The binder covered a patch of N-acetylmuramoyl-L-alanine amidase from a Bacillota bacterium that comprised an exposed strand, a partly hydrophobic helix face and the neighboring loops. All structures and binding effects described here were computed, and none should be taken as an experimental finding.

The target sequence was: MYEGKNGVIGIEPKYIIIHHSLTKHGKVVDWNAIRDYHMKEQGWKDIGYHYGIERIGEKYAILTGRAENETGAHTSQNKMNFQSLGICMVGNFDLTRPPEPAFKLLVDLCIGLCRKYDIPVENIKAHRDYASYKTCPGKMFPMAELGEEVRKRV

The starting 63-residue minibinder was: MKLTKKDKENLKTIFFLLDLMKDSGKIKLKVYKGKKYIDGEDRIAIIRLKRKKFAKALKKIVN

Predicted structure:
Amino acid sequence: MYEGKNGVIGIEPKYIIIHHSLTKHGKVVDWNAIRDYHMKEQGWKDIGYHYGIERIGEKYAILTGRAENETGAHTSQNKMNFQSLGICMVGNFDLTRPPEPAFKLLVDLCIGLCRKYDIPVENIKAHRDYASYKTCPGKMFPMAELGEEVRKRV
Amino acid sequence: MKLTKKDKENLKTIFFLLDLMKDSGKIKLKVYKGKKYIDGEDRIAIIRLKRKKFAKALKKIVN
């Protein structure tokens, strides 16, 4: 058994947890910076999320992190690291809603994951649903719209 | 090459993301700085492959 926030293989995800990368000062902390922080400052063997979404040039990217059957390091409450997939939307969505192309990409990703693992749409959750002292994935992030859009197409 | 469990997981992720990206125009599977990506007109998937031996073999096939 591997201690700390390093991953363990063998999970079957039951939830999807949405996060954003946080900065109050207008700085967007991108996927590579998050990975460096998790690995270099926290000492983890890998970034804590399973997927990221960020703008790279003129395109919107899905970036892979931990394997889907590996525990995450993104939500410590309710044993969510052991039963969920963590998706990080790069941006500060306390300030704005996500750009429409990024949101649509997230919807498509959630649809795919819900179908793959038989995850009910109701189990697509905000980080703040388990860490109520936080605003993550942002006060302006449209969690209800996400659920509605996924429900239409599952 | 005999596929390990990690290689099978890589392949599952690749096919999952290919299906997700299928409506993004022409799709290209590329390797960039040790990463594999699926490049479309308005979207891109950047896939980190586990196991260097598998990543090297896949690069030969797709490049």

The binder's third strand paired with target residues Tyr60 to Thr64. From its first helix, Phe16, Leu17 and Leu20 reached a surface that included target Tyr51, Ile62 and Leu109, and salt bridges lay around these contacts. Each candidate was made from the best design so far.

The first candidate carried Phe16Tyr, at a helix position that rested against target Leu109, Gly112 and Leu113. Its predicted binding was far worse than that of the starting design. No reliable bound arrangement emerged, possibly because the added hydroxyl was costly to bury on a nonpolar surface.

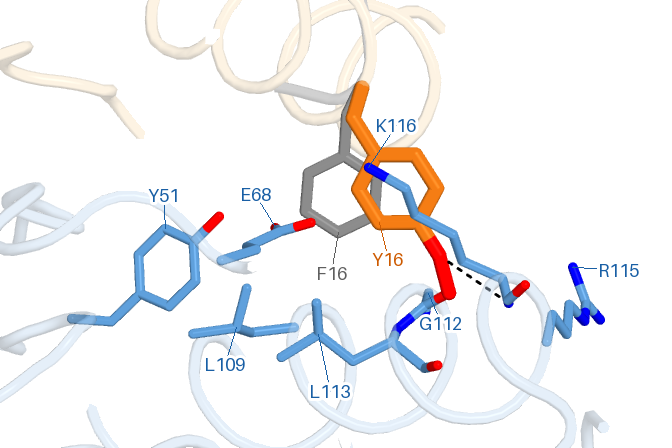
Phe16Tyr, with the old side chain gray, the new one orange, and target residues including Leu109, Gly112 and Leu113 blue. Each close-up shows one of several predicted models, with close polar atoms joined by dashes; the text goes by what most predictions agree on, which may be fewer bonds.

Leu20Ile and Lys35Met came together. Leu20 touched target Ile62, Asp108 and Leu109, while Lys35, in the second strand, had no regular partner. Modelled binding resembled that of the starting design, which was retained. Ile20 kept only Leu109 and Met35 stayed free, suggesting some latitude in the packing at position 20.

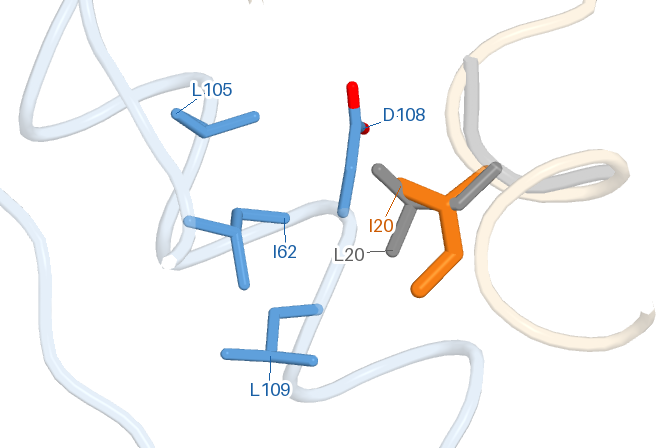
Leu20Ile beside target Ile62, Leu105, Asp108 and Leu109.

Lys50Phe replaced a loop lysine that formed a salt bridge with target Asp46. The prediction placed it far below the starting design. The binder could not be positioned with confidence, plausibly because an aromatic ring could not replace the charge pair.

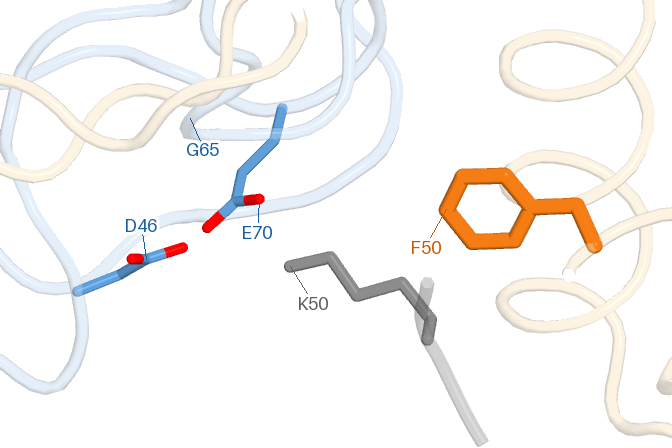
Lys50Phe superimposed on the earlier pose, near target Asp46, Gly65 and Glu70.

The next candidate combined Asp39Glu, in the second strand, with Lys50Arg. The old residues paired with target Lys59 and Asp46, respectively. It showed better predicted binding and became the best design so far. Both salt bridges survived, and Arg50 added a hydrogen bond to the backbone of target Gly65. Longer reach with unchanged charge may have helped, although neither replacement could be credited alone.

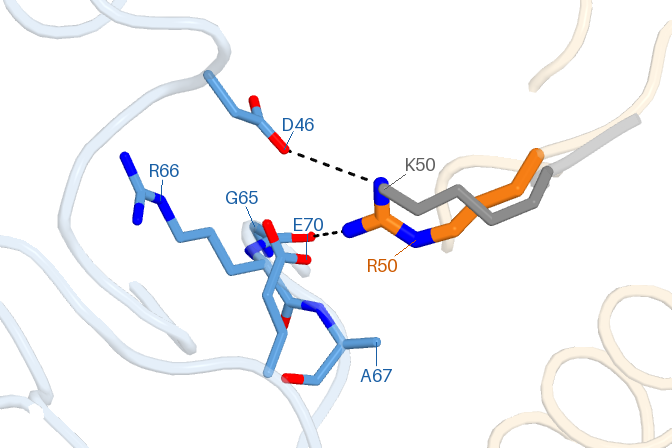
Lys50Arg near target Asp46, Gly65 and Ala67.

Ala45Val altered a third-strand residue that only grazed target Ile62. It improved computed binding and was kept. Valine packed against Ile62, and binder Ile46 and Arg48 gained hydrogen bonds to target Thr64, although Leu17 and Leu20 lost contact with Ile62. A branched side chain well suited to strands probably firmed up the pairing.

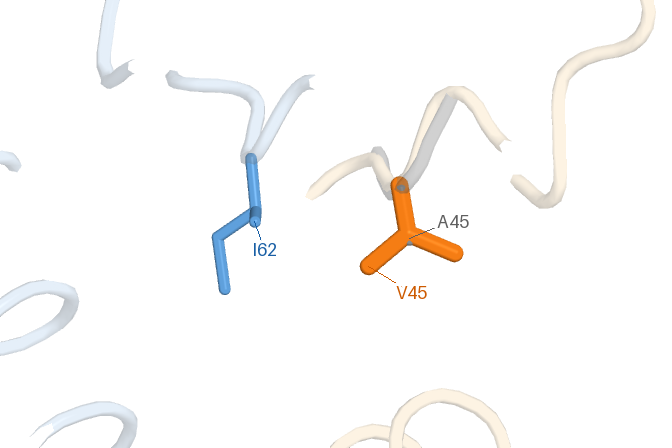
Ala45Val beside target Ile62.

Lys5Tyr changed a first-helix residue with no lasting target contact. It made the binder stickier in the model and was carried forward. Tyr5 formed a hydrogen bond with target Asn69, which may have usefully extended the interface onto that loop.

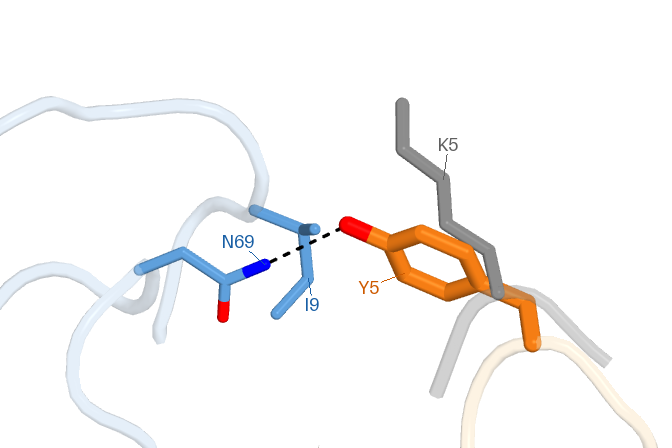
Lys5Tyr near target Ile9 and Asn69.

Asp42Lys reversed the charge of a loop residue that brushed target Lys59 and Tyr60. Predicted binding was far worse than that of the best design so far. Lys42 found no stable partner, and a positive charge near target Lys59 may have been unfavorable.

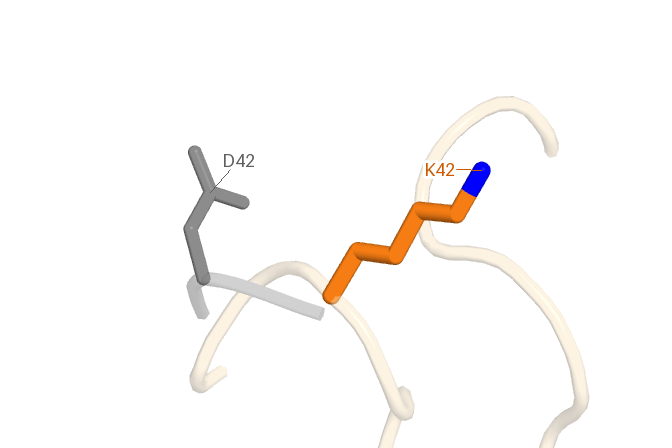
Asp42Lys, with the old binder laid onto the new pose and no target residue close enough to draw.

Ile44Gly removed a third-strand side chain lying against target Lys59 and Ala61, at a position whose backbone hydrogen-bonded to target Tyr60 and Ile62. Modelled binding trailed that of the best design so far by a wide margin. Gly44 lost both bonds and merely skimmed Tyr60, suggesting that glycine's flexibility had loosened the strand pairing.

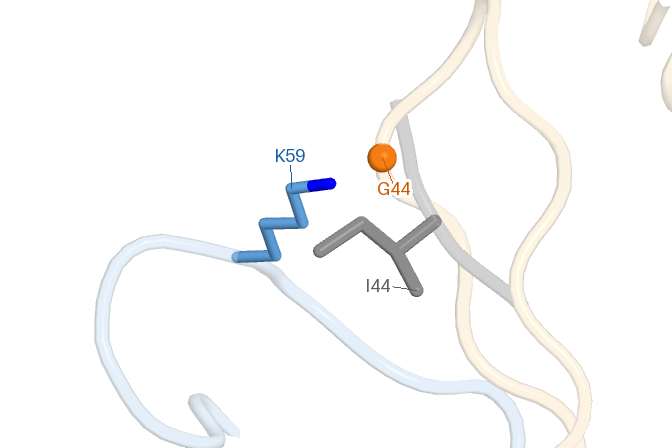
Ile44Gly near target Lys59, with the old binder laid onto the new pose.

Ile44Phe put an aromatic ring in place of the same isoleucine. The calculation put it far below the best design so far. Phe44 retained the backbone bonds and packing and also reached target Ile56, so the contacts did not explain the loss.

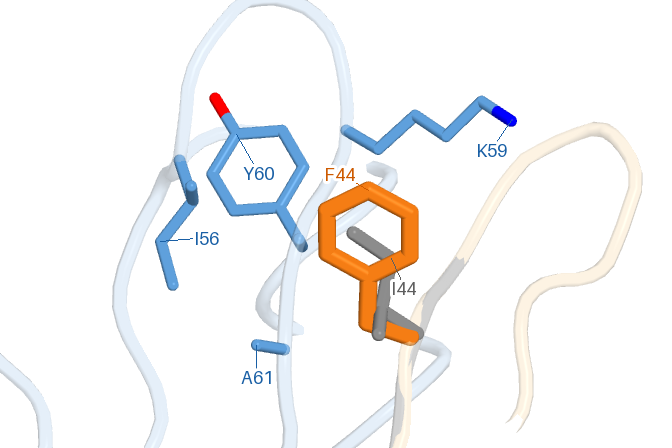
Ile44Phe beside target Ile56, Lys59, Tyr60 and Ala61.

Further along the binder strand, Ile47Met replaced a residue resting on target Thr64. This candidate showed much poorer predicted binding. Methionine still touched Thr64, leaving the cause unclear, though its flexible chain may have supported the strand less well than branched isoleucine.

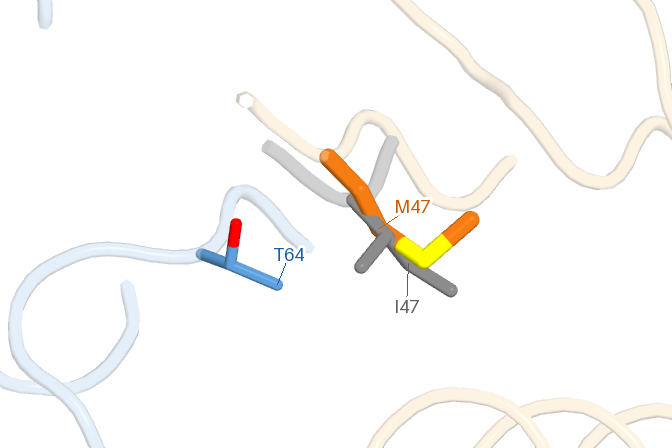
Ile47Met beside target Thr64.

Phe16Arg was paired with Leu20Met. Phe16 lay against target Leu109, Gly112, Leu113 and Lys116, and Leu20 against Asp108 and Leu109. Computed binding deteriorated sharply. Met20 kept both partners, whereas Arg16 traded its packing for a salt bridge with target Glu68 and sat near the like charge of Lys116. Lost hydrophobic packing was the likelier cause, but the replacements were not tested separately.

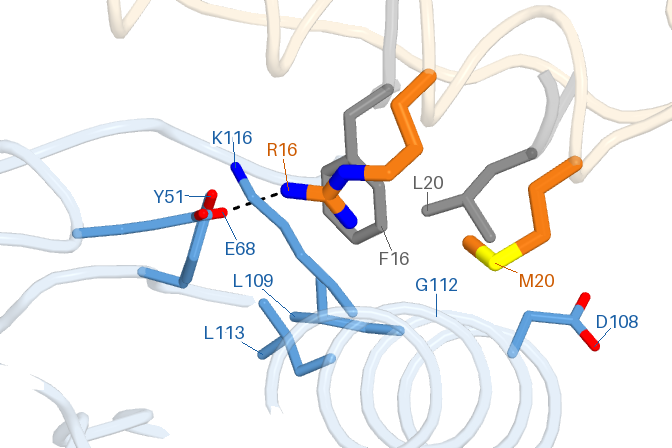
Phe16Arg and Leu20Met near target Glu68, Asp108, Leu109, Leu113 and Lys116.

Arg48Leu changed a third-strand residue that formed a salt bridge with target Asp46 and hydrogen bonds with Thr64 and Gly65. It left the binder far less sticky in the model. Leu48 scarcely reached Thr64, the binder shifted, and Ile44 lost its backbone pairing with target Tyr60. The positive charge had probably anchored this end of the strand.

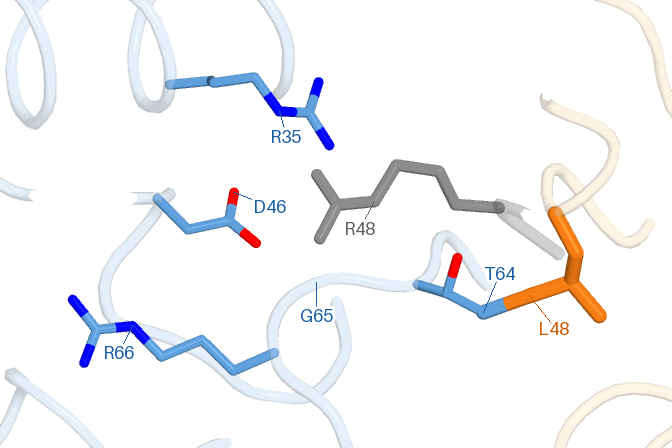
Arg48Leu near target Arg35, Asp46, Thr64 and Gly65.

Another candidate joined Arg43Glu with Ile47Lys. Binder Arg43, in a loop, touched target Leu105 and paired with Asp108, while binder Ile47 met target Thr64. Predicted binding was far worse than that of the best design so far. No dependable complex was obtained. Repulsion between Glu43 and Asp108 was plausible, but losing the isoleucine could also have contributed.

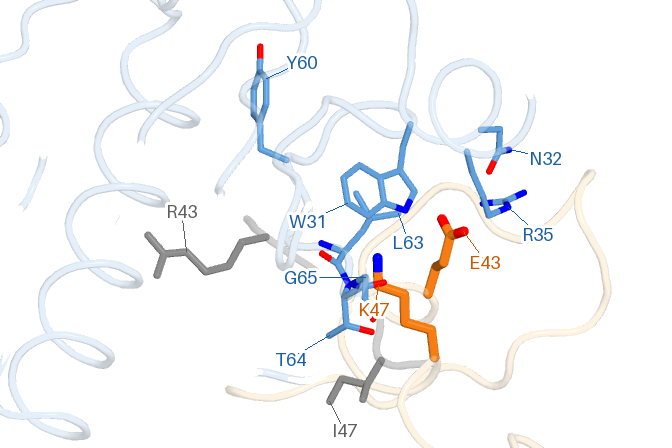
Arg43Glu and Ile47Lys superimposed on the earlier pose, with target residues including Arg35, Tyr60 and Thr64.

Glu9Asp shortened a first-helix side chain that lightly touched target Asn69. Its modelled binding trailed that of the best design so far. Asp9 packed against Asn69, while binder Ile47 lost contact with target Thor64, a trade that offered no clear explanation.

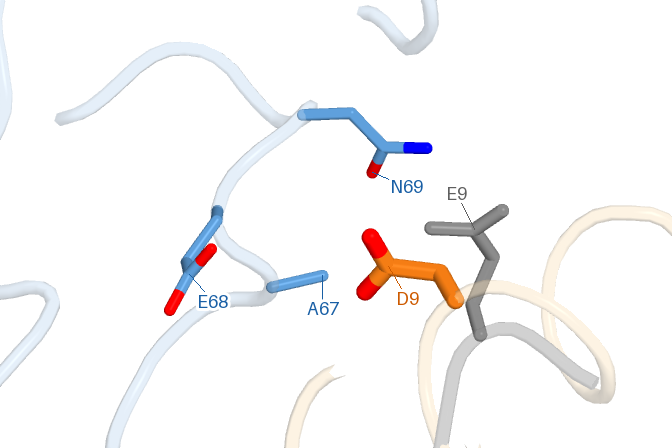
Glu9Asp near target Ala67, Glu68 and Asn69.

Lys36Leu replaced a second-strand residue with no persistent target contact. The prediction placed it above the best design so far, and it was adopted. Leu36 also stayed clear of the target, but binder Ile44, Ile46 and Arg50 gained packing against target Ile56, Leu63 and Ala67, respectively, while Val45 lost Ile62. The benefit was presumably indirect, perhaps through an adjustment of the binder's sheet.

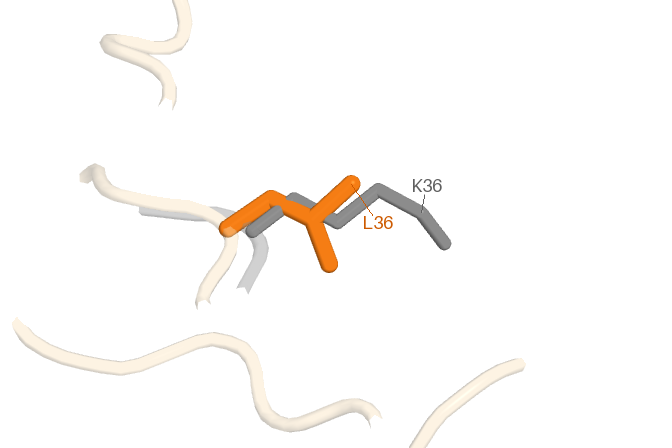
Lys36Leu, with no target residue close enough to draw.

Ile44Ser came next, at a residue that now touched target Ile56, Lys59 and Ala61. Predicted binding was essentially unchanged, and isoleucine was retained. Serine packed only against Ala61 but preserved the backbone bonds to target Tyr60 and Ile62. Together with the glycine and phenylalanine results, this suggested that the position needed intact pairing and gained little from bulk.

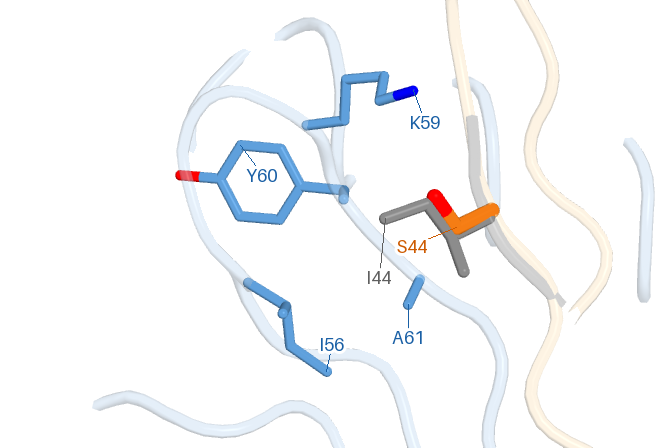
Ile44Ser beside target Ile56, Lys59, Tyr60 and Ala61.

Arg48Lys exchanged the arginine that engaged target Asp46, Thr64 and Gly65 and lay near target Arg35. Computed binding held about steady, so arginine stayed. Lysine gave up Gly65 but kept the Asp46 salt bridge and the backbone bond to Thr64. The contrast with leucine pointed to charge as the important property.

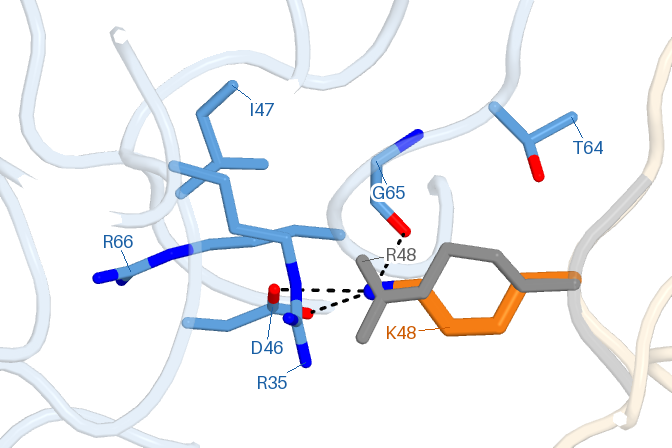
Arg48Lys near target Arg35, Asp46, Thr64 and Gly65.

Lys6Gln neutralized a first-helix residue with no consistent target partner. The modelled binder was hardly more or less sticky, and the replacement was not kept. Gln6 likewise found no partner, as might be expected outside the interface.

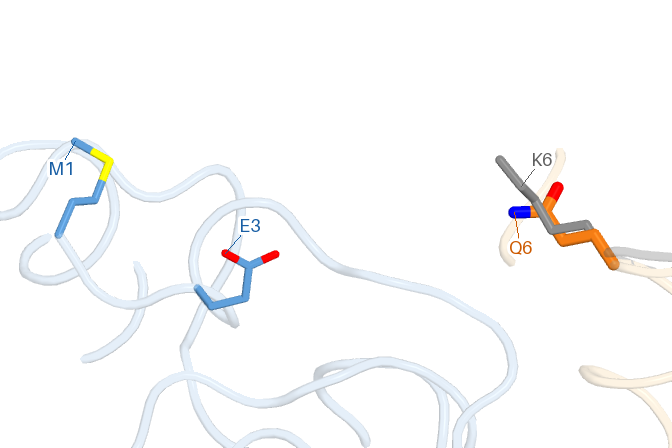
Lys6Gln near target Met1 and Glu3.

The best design overall was the Lys36Leu candidate, which also carried Lys5Tyr, Asp39Glu, Ala45Val and Lys50Arg. It was predicted to bind far better than the start, with a confidently modelled interface.

Its sequence was: MKLTYKDKENLKTIFFLLDLMKDSGKIKLKVYKGKLYIEGEDRIVIIRLRRKKFAKALKKIVN

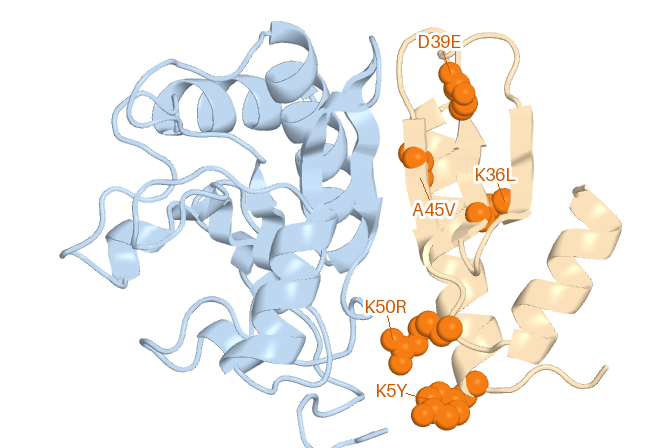
The final complex, with the target pale blue, the binder pale orange and the side chains that differ from the start as orange spheres.

Taken together, the predictions favored a binder strand paired with target Tyr60, Ile62 and Thr64 through the backbone at positions 44 and 46. Position 44 accepted isoleucine or serine, and the branched side chains of valine and isoleucine were preferred at 45 and 47. Alongside, binder Phe16, Leu17 and Leu20 supplied hydrophobic cover for the surface around target Tyr51 and Leu109. The favored charges complemented the target: an acid at binder position 39 for Lys59, arginine at 43 for Asp108, and basic residues at 48 and 50 near Asp46, although Arg50 finally showed only packing against target Ala67. Binder Tyr5 and Leu36 were also favored, despite lacking steady contacts in the final complex.

The predictions disfavored glycine or phenylalanine at binder position 44, methionine at 47, lysine at 42, aspartate at 9, added polarity at 16, and hydrophobic replacements for the charges at 48 and 50.